# Nanobody design against an HTH HARE-type domain

The target is an HTH HARE-type domain-containing protein from the Bacteroidota/Chlorobiota group.

Target sequence: MKDTKIQTLHPDADKINKLISLEKYEVIRSAILDILQKGPLSHTDLMEAIHQHIHGHFSGNAQWYGETVKLDLEARNVIQRSKAKPPLYSLVSIG

Starting nanobody, numbered sequentially rather than by an antibody scheme: QVQLQESGGGLVQPGGSLRLSCAASGTINIYGSLGWYRQAPGKERELVASIFGVSDAFYAESVEGRFTISRDNVKNTLYLQMNSLKPEDTAMYYCRDFLRNSWGQGTQVTVSS

Co-folded model of the target and the binder:
């Protein structure tokens, strides 16, 4: 596979997120969006759901990539974080 | 779990156009990423374009401005519109569902004068 990279974003304007494989970004992004269709989840529950969702189909640390891509999607306003305790993550309504 | 089938490949002259289709035999997650890859003989398979949602797309530098990826969620079909084709676009083209890590069997595109 040709290794194209994507610079992921961080929701805090003064922080820089990770440069990762575009292929891995697409896999993890797809998993997060599919999982959150079913409703909001805490960070811990989302990371576990990602791990279970992509088990056997992903080379790399699913939790690390899950955290990285979650931040990117939050920064892009694709997902949102509630003010609950613990915070819950959900899809931003897009139609 | 999803079976993918490409079509629309063929022989075309340089400068020509083709539209590839990738039909799914099951429900494609409309939020998940789908992509087109290609592999020329003796070369690594490379991502050509990917799409998630309706309009967010990424393109390889070599095809940007010439190729357009799109999807029809009603028909569960992914498309690749290829314009201004060049001999270096000659390859077997595959579609991929990133969520399920499913691949099609490929459709050959040959660009030759």
């Amino acid at each position: 596979m040709k290794d194209t990279k994507i610079q992921t974003l961080h929701p805090d304007a003064d922080k820089i997120n990770k440069l990762i494989s575009l292929e891995k970004y697409e896999v993890i992004r797809s998993a997060i969006l599919d999982i959150l269709q079913k409703g909001p989840l805490s960070h811990t529950d989302l990371m576990e759901a990602i791990h279970q969702h992509i088990h056997g189909h992903f080379s790399g640390n699913a939790q690390w990539y899950g955290e990285t891509v979650k931040l990117d999607l939050e920064a892009r306003n694709v997902i949102q974080r509630s003010k609950a305790k613990p915070p819950l993550y959900s899809l931003v309504s897009i139609g | 779990q999803v079976q993918l089938q490409e079509s629309g490949g063929g022989l075309v002259q340089p400068g020509g156009s083709l539209r590839l289709s990738c039909a799914a035999s099951g429900t494609i997650n409309i939020y998940g990423s789908l992509g087109w890859y290609r592999q020329a003989p003796g070369k690594e398979r490379e991502l050509v374009a990917s799409i998630f949602g309706v309009s967010d797309a990424f393109y390889a530098e070599s095809v940007e401005g010439r190729f357009t990826i799109s999807r029809d969620n009603v028909k569960n079909t992914l498309y690749l519109q290829m314009n201004s084709l060049k001999p270096e676009d000659t390859a077997m083209y595959y579609c991929r569902d990133f969520l399920r890590n499913s691949w099609g069997q490929g459709t050959q595109v040959t660009v030759s004068s």

All structures and outcomes here are computed predictions of the binding interface, not measurements.

## Step 1: F58R

Q: The starting nanobody has no reliable modelled placement, so its CDR2 residue Phe58 has no assignable contacts. What does arginine do here?

A: The change is predicted to be highly advantageous, and this design becomes the incumbent, the basis for further changes. Arg58 rests against target Ile6 and Leu22, despite the positive charges of target Arg29 and Arg76 nearby. Its flexible stem may cover the hydrophobic patch while its tip stays hydrated.

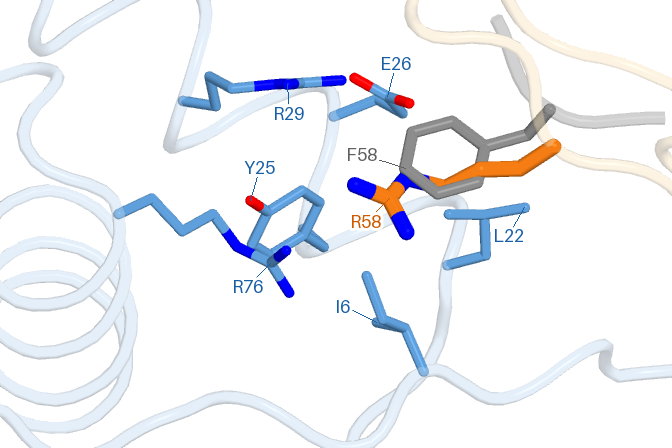
F58R, with the old side chain gray, the new one orange, and target residues including Ile6, Leu22, Arg29 and Arg76 blue. Dashes in these pictures mark polar contacts in a single prediction; a bond that most other predictions lack is treated as absent in the text.

## Step 2: N29F

Q: Binder Asn29, in CDR1, hydrogen-bonds to target Asp34. How does phenylalanine compare?

A: It comes out far behind in the prediction. Phe29 only grazes target Gln37, and binder Tyr31 leaves target Leu33 and Leu91, although binder Asn101 now meets target His57. Losing the hydrogen bond probably unsettles the loop.

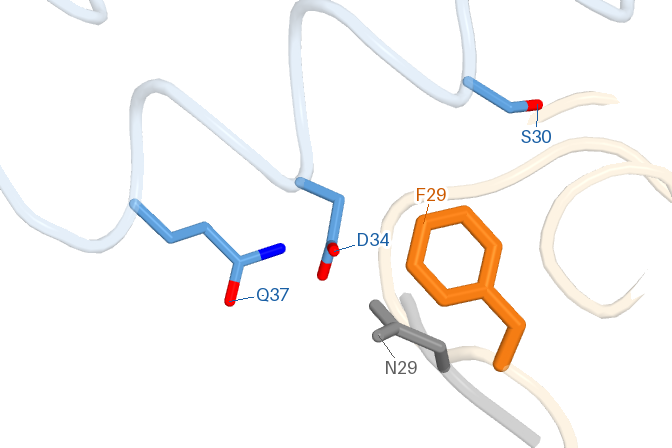
N29F beside target Ser30, Asp34 and Gln37.

## Step 3: N29Y

Q: What if binder Asn29, the partner of target Asp34, becomes tyrosine?

A: This is expected to hurt badly. Tyr29 finds no lasting partner, and binder Tyr31 loses target Leu91. Binder Ser33 gains a hydrogen bond to target Arg29 but loses its backbone bond with target Ser30. Even with a hydroxyl, a ring seems unable to replace the short amide.

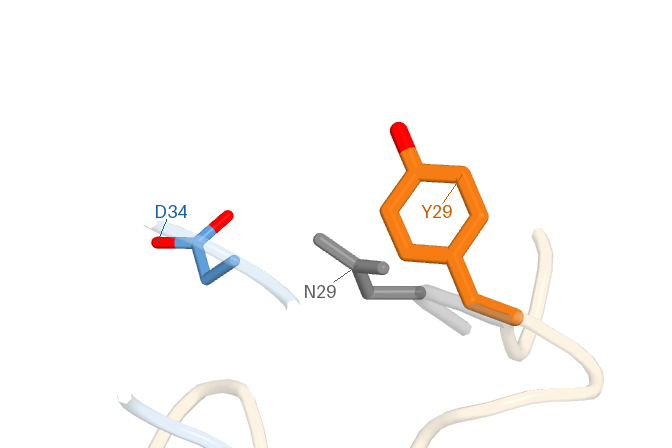
N29Y with target Asp34.

## Step 4: S33N

Q: Binder Ser33, in CDR1, lies against target Glu26, hydrogen-bonds to it, and shares a backbone hydrogen bond with target Ser30. What follows from asparagine?

A: The change is predicted to be severely damaging. The nanobody no longer has a dependable placement. Asparagine can form hydrogen bonds too, but may be too large so close to the target helix.

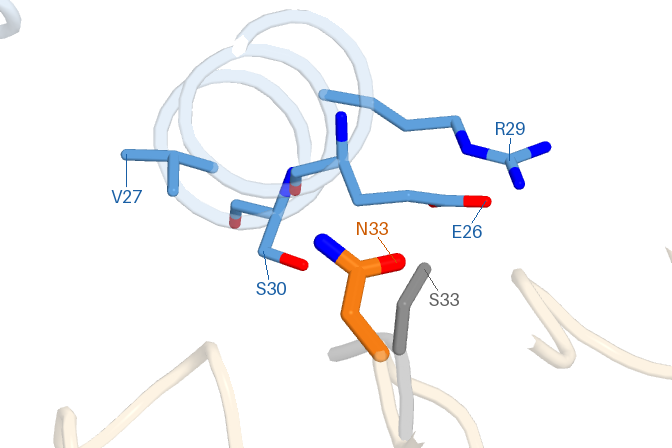
S33N laid onto the incumbent's pose, with target Glu26, Val27, Arg29 and Ser30.

## Step 5: L99I

Q: Binder Leu99, in CDR3, leans on target Ser30 and Asp34. How does its isomer isoleucine fare?

A: The variant is predicted to bind much more weakly. Ile99 touches the same residues, so the contacts do not explain the result. Branching nearer the backbone might strain the loop.

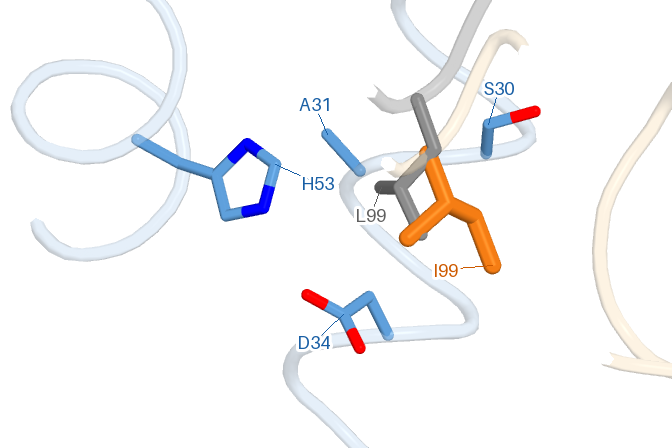
L99I near target Ser30, Ala31, Asp34 and His53.

## Step 6: Y31V

Q: Binder Tyr31, in CDR1, lies across target Leu33, Gln37, Leu91 and Ile94. What happens with valine?

A: It comes out behind the incumbent in the prediction. Val31 merely brushes target Leu33 and Gln37, and binder Asn29 loses its bond to target Asp34. Valine is hydrophobic but probably too short to span this patch.

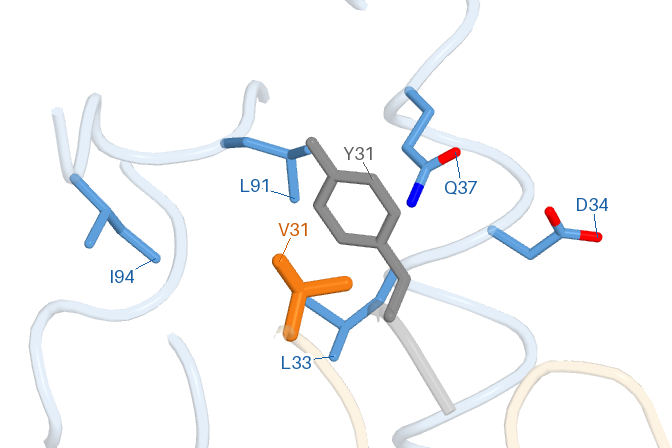
Y31V with target Leu33, Asp34, Gln37, Leu91 and Ile94.

## Step 7: F98S

Q: Binder Phe98, in CDR3, sits against target Glu23 and Glu26. What is the effect of serine?

A: Serine is expected to hurt greatly. No trustworthy arrangement of the complex emerges. The ring probably covers the nonpolar stems of these glutamates, which a small polar side chain cannot do.

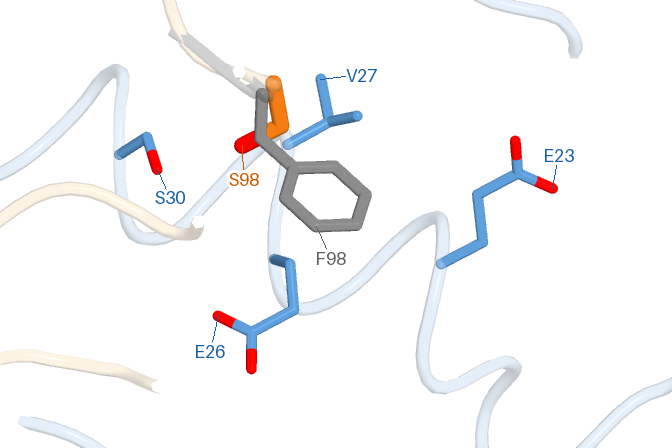
F98S laid onto the incumbent's pose, with target Glu23, Glu26, Val27 and Ser30.

## Step 8: F98L

Q: Suppose leucine replaces binder Phe98 against target Glu23 and Glu26. What results?

A: Predicted binding is far weaker. The nanobody again lacks a settled position, suggesting that this site needs the ring's broad, flat face as well as its hydrophobicity.

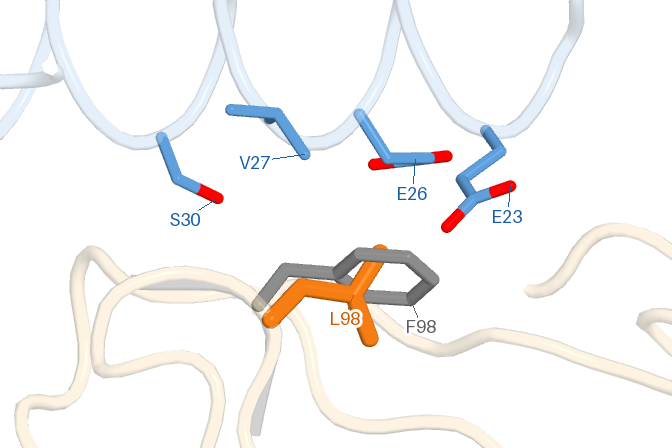
F98L beside target Glu23, Glu26, Val27 and Ser30.

## Step 9: R58Y

Q: Binder Arg58 touches target Ile6 and Leu22, close to target Arg29 and Arg76. How does tyrosine perform?

A: It falls far behind in the prediction. As with the original phenylalanine, the binding geometry is uncertain. A rigid aromatic ring may fit poorly where a flexible chain can bend.

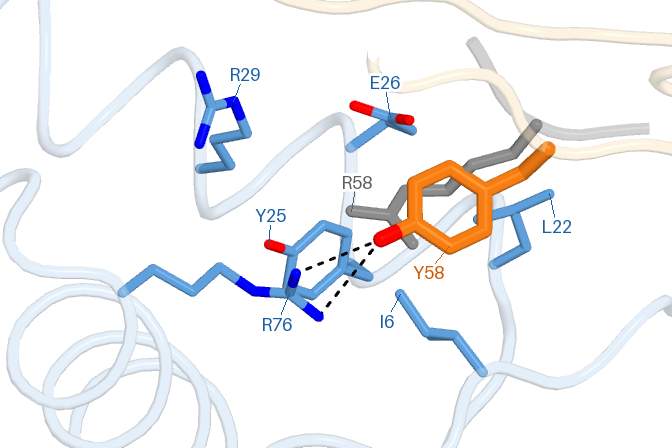
R58Y with target Ile6, Leu22, Arg29 and Arg76.

## Step 10: R58I

Q: What if isoleucine replaces binder Arg58 beside target Ile6 and Leu22?

A: The change is predicted to be very damaging. The model cannot place the nanobody with any certainty. Although isoleucine matches these neighbours chemically, it may lack the necessary reach or polar tip.

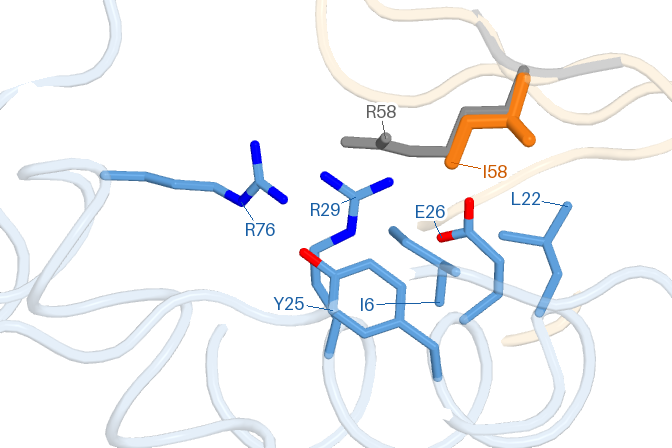
R58I laid onto the incumbent's pose, with target Ile6, Leu22, Arg29 and Arg76.

## Step 11: R58E

Q: Binder Arg58 meets target Ile6 and Leu22 near the positive target Arg29 and Arg76. What does reversing its charge with glutamate do?

A: The variant is predicted to bind more weakly, though the drop is smaller than with tyrosine or isoleucine. Glu58 keeps the hydrophobic contacts but forms no salt bridge. A flexible chain with a charged end seems to suit the site; the contacts do not explain why arginine leads.

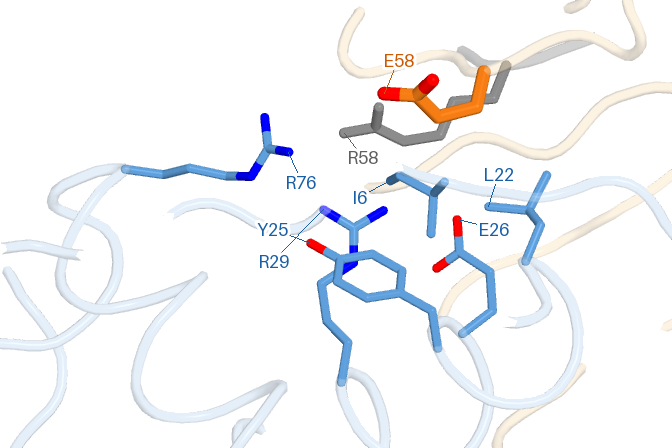
R58E near target Ile6, Leu22, Arg29 and Arg76.

## Step 12: S33E

Q: Binder Ser33 hydrogen-bonds with target Glu26 and, through the backbone, Ser30. How does glutamate fare here?

A: It is expected to hurt severely. The complex has no well-defined arrangement. The longer side chain probably crowds the helix, and may also repel target Glu26.

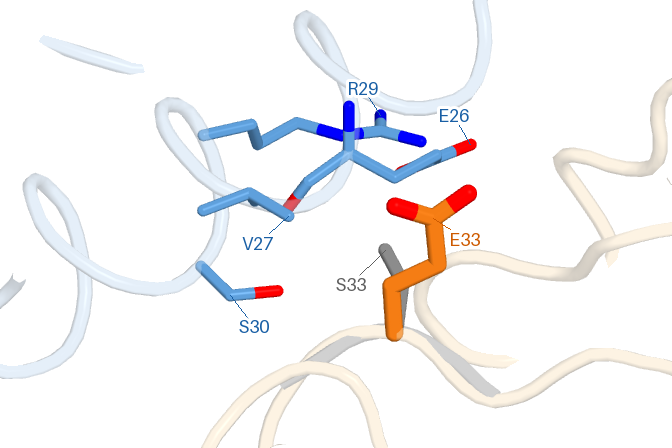
S33E laid onto the incumbent's pose, with target Glu26, Val27, Arg29 and Ser30.

## Step 13: F52W

Q: Binder Phe52, in CDR2, rests on target Arg29 and Leu33. What does tryptophan do?

A: It is expected to help, and joins F58R in the incumbent. Trp52 keeps the same partners, while binder Leu99 gains a backbone hydrogen bond with target His53. The larger ring may cover the leucine and the arginine's stem more fully.

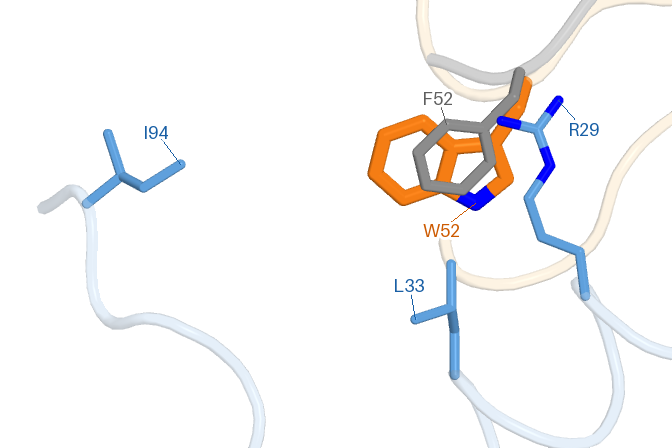
F52W with target Arg29, Leu33 and Ile94.

## Step 14: Y31Q

Q: Binder Tyr31 now contacts target Leu33, Asp34, Gln37 and Leu91. How does glutamine compare?

A: It comes out far behind in the prediction. Gln31 engages only target Gln37, to which it hydrogen-bonds. Binder Asn29 loses its bond to target Asp34, and binder Phe98 leaves target Glu23. The new bond apparently cannot make up for the ring's hydrophobic coverage.

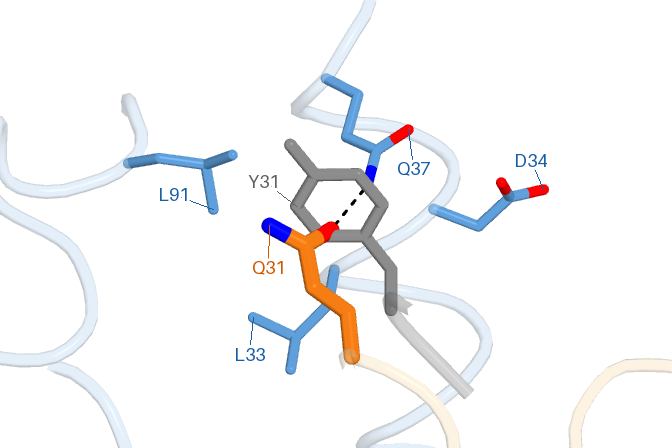
Y31Q beside target Leu33, Asp34, Gln37 and Leu91.

## Step 15: S33T

Q: Threonine adds a methyl group to binder Ser33, which bonds with target Glu26 and Ser30. What is the outcome?

A: The change is predicted to be highly damaging. The hydroxyl remains, yet the nanobody's placement becomes unreliable. This suggests that even a methyl group exceeds the available room.

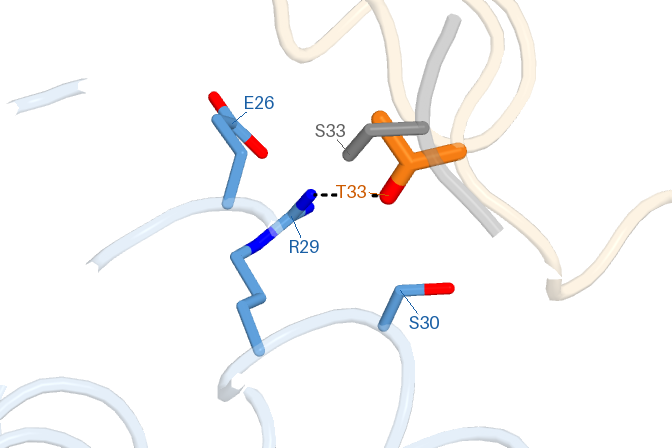
S33T with target Glu26, Arg29 and Ser30.

## Step 16: Y31D

Q: What happens when aspartate replaces binder Tyr31 against target Leu33, Asp34, Gln37 and Leu91?

A: Much weaker binding is predicted. Asp31 only skims target Leu33 and Gly95. Binder Asn29 and Ser33 lose their hydrogen bonds with target Asp34 and Ser30 respectively, and binder Phe98 leaves target Glu23. A short acid probably covers the leucines poorly and may be repelled by target Asp34.

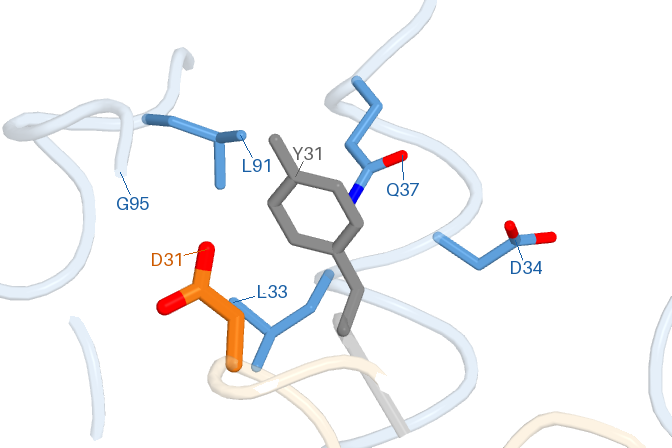
Y31D near target Leu33, Asp34, Gln37, Leu91 and Gly95.

## Step 17: S33H

Q: How does histidine do in place of binder Ser33, the partner of target Glu26 and Ser30?

A: It trails the incumbent by a wide margin in the prediction. No convincing binding geometry is found. Asparagine, glutamate, threonine and histidine are all larger than serine, which points to crowding as the shared cause.

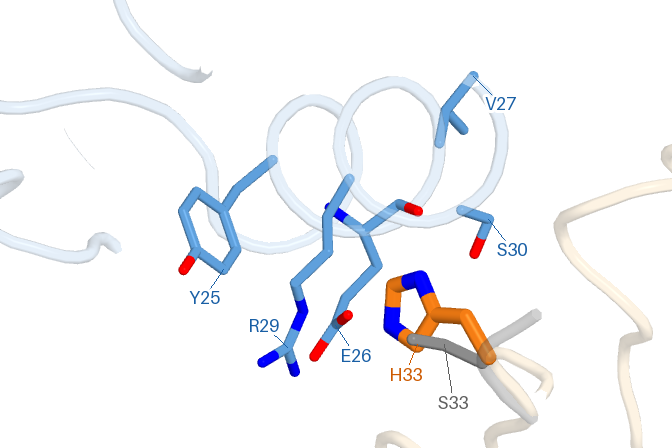
S33H laid onto the incumbent's pose, with target Tyr25, Glu26, Val27, Arg29 and Ser30.

## Step 18: R58I

Q: With Trp52 in the binder, its Arg58 still touches target Ile6 and Leu22. What does isoleucine do in this setting?

A: As in step 10, it is expected to hurt greatly. The nanobody's position is again unresolved, so Trp52 apparently does not remove the need for a flexible, polar-tipped residue at 58.

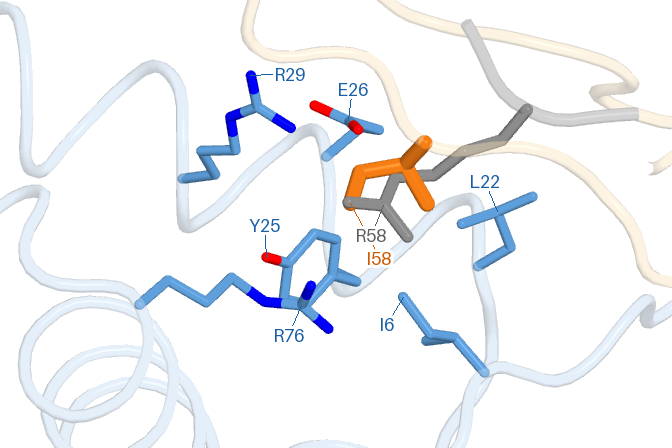
R58I beside target Ile6, Leu22, Arg29 and Arg76.

## Step 19: N101W

Q: Binder Asn101, in CDR3, touches target His57. What follows from tryptophan?

A: The variant is predicted to bind more tightly and becomes the incumbent. Trp101 spreads over target Val27, His53, Ile54 and His57, while binder Leu99 gives up its contact and backbone hydrogen bond with target His53. Burying more nonpolar surface probably outweighs that loss.

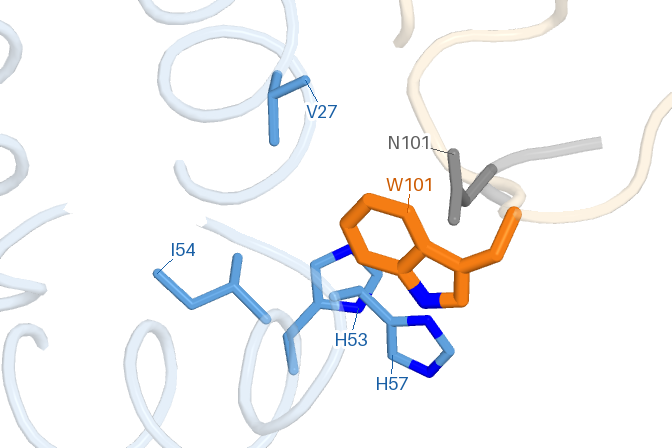
N101W with target Val27, His53, Ile54 and His57.

## The resulting design

The best design carries F58R, F52W and N101W. It comes out far ahead of the start in the prediction, and its interface is modelled with confidence.

Final sequence: QVQLQESGGGLVQPGGSLRLSCAASGTINIYGSLGWYRQAPGKERELVASIWGVSDARYAESVEGRFTISRDNVKNTLYLQMNSLKPEDTAMYYCRDFLRWSWGQGTQVTVSS

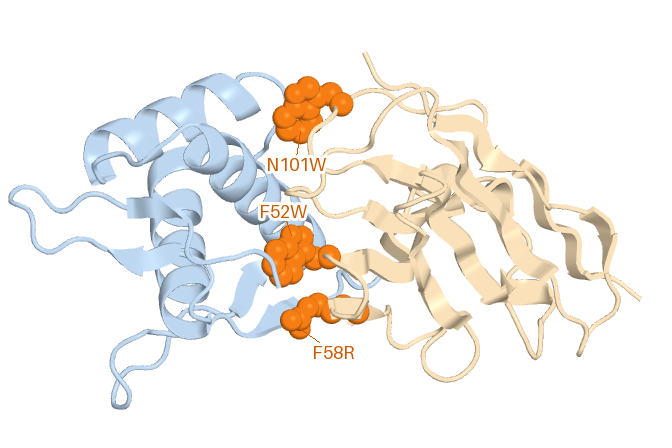
The whole final complex, with the target pale blue, the binder pale orange, and side chains that differ from the start as orange spheres.

## What this target wants from a binder

The predictions favor broad aromatic side chains around the target helix that carries Glu23, Glu26 and Ser30. Binder Tyr31 covers target Leu33, Gln37 and Leu91, and binder Trp52 covers target Arg29 and Leu33. In CDR3, Phe98 lies on target Glu23, Glu26 and Val27, while Trp101 reaches from target Val27 to His53, Ile54 and His57.

They also favor compact hydrogen-bonding residues in CDR1: Asn29 facing target Asp34, and Ser33 facing target Glu26 and Ser30. Binder position 58 appears to need a long, flexible chain with a polar end against target Ile6 and Leu22, with arginine the best of those tried. At binder position 99, leucine is preferred to isoleucine.

Other modelled contacts are untested by any change. Binder Tyr37 and Ser50 hydrogen-bond to target Glu23 and Glu26 respectively, binder Asp56 and Arg96 form salt bridges with target Arg29 and Glu23 respectively, and binder Leu47 sits against target Leu22 and Glu23.

In the binder, the predictions argue against aromatic rings at 29 or 58, anything larger than serine at 33, smaller nonaromatic residues at 31 or 98, and isoleucine at 58 or 99.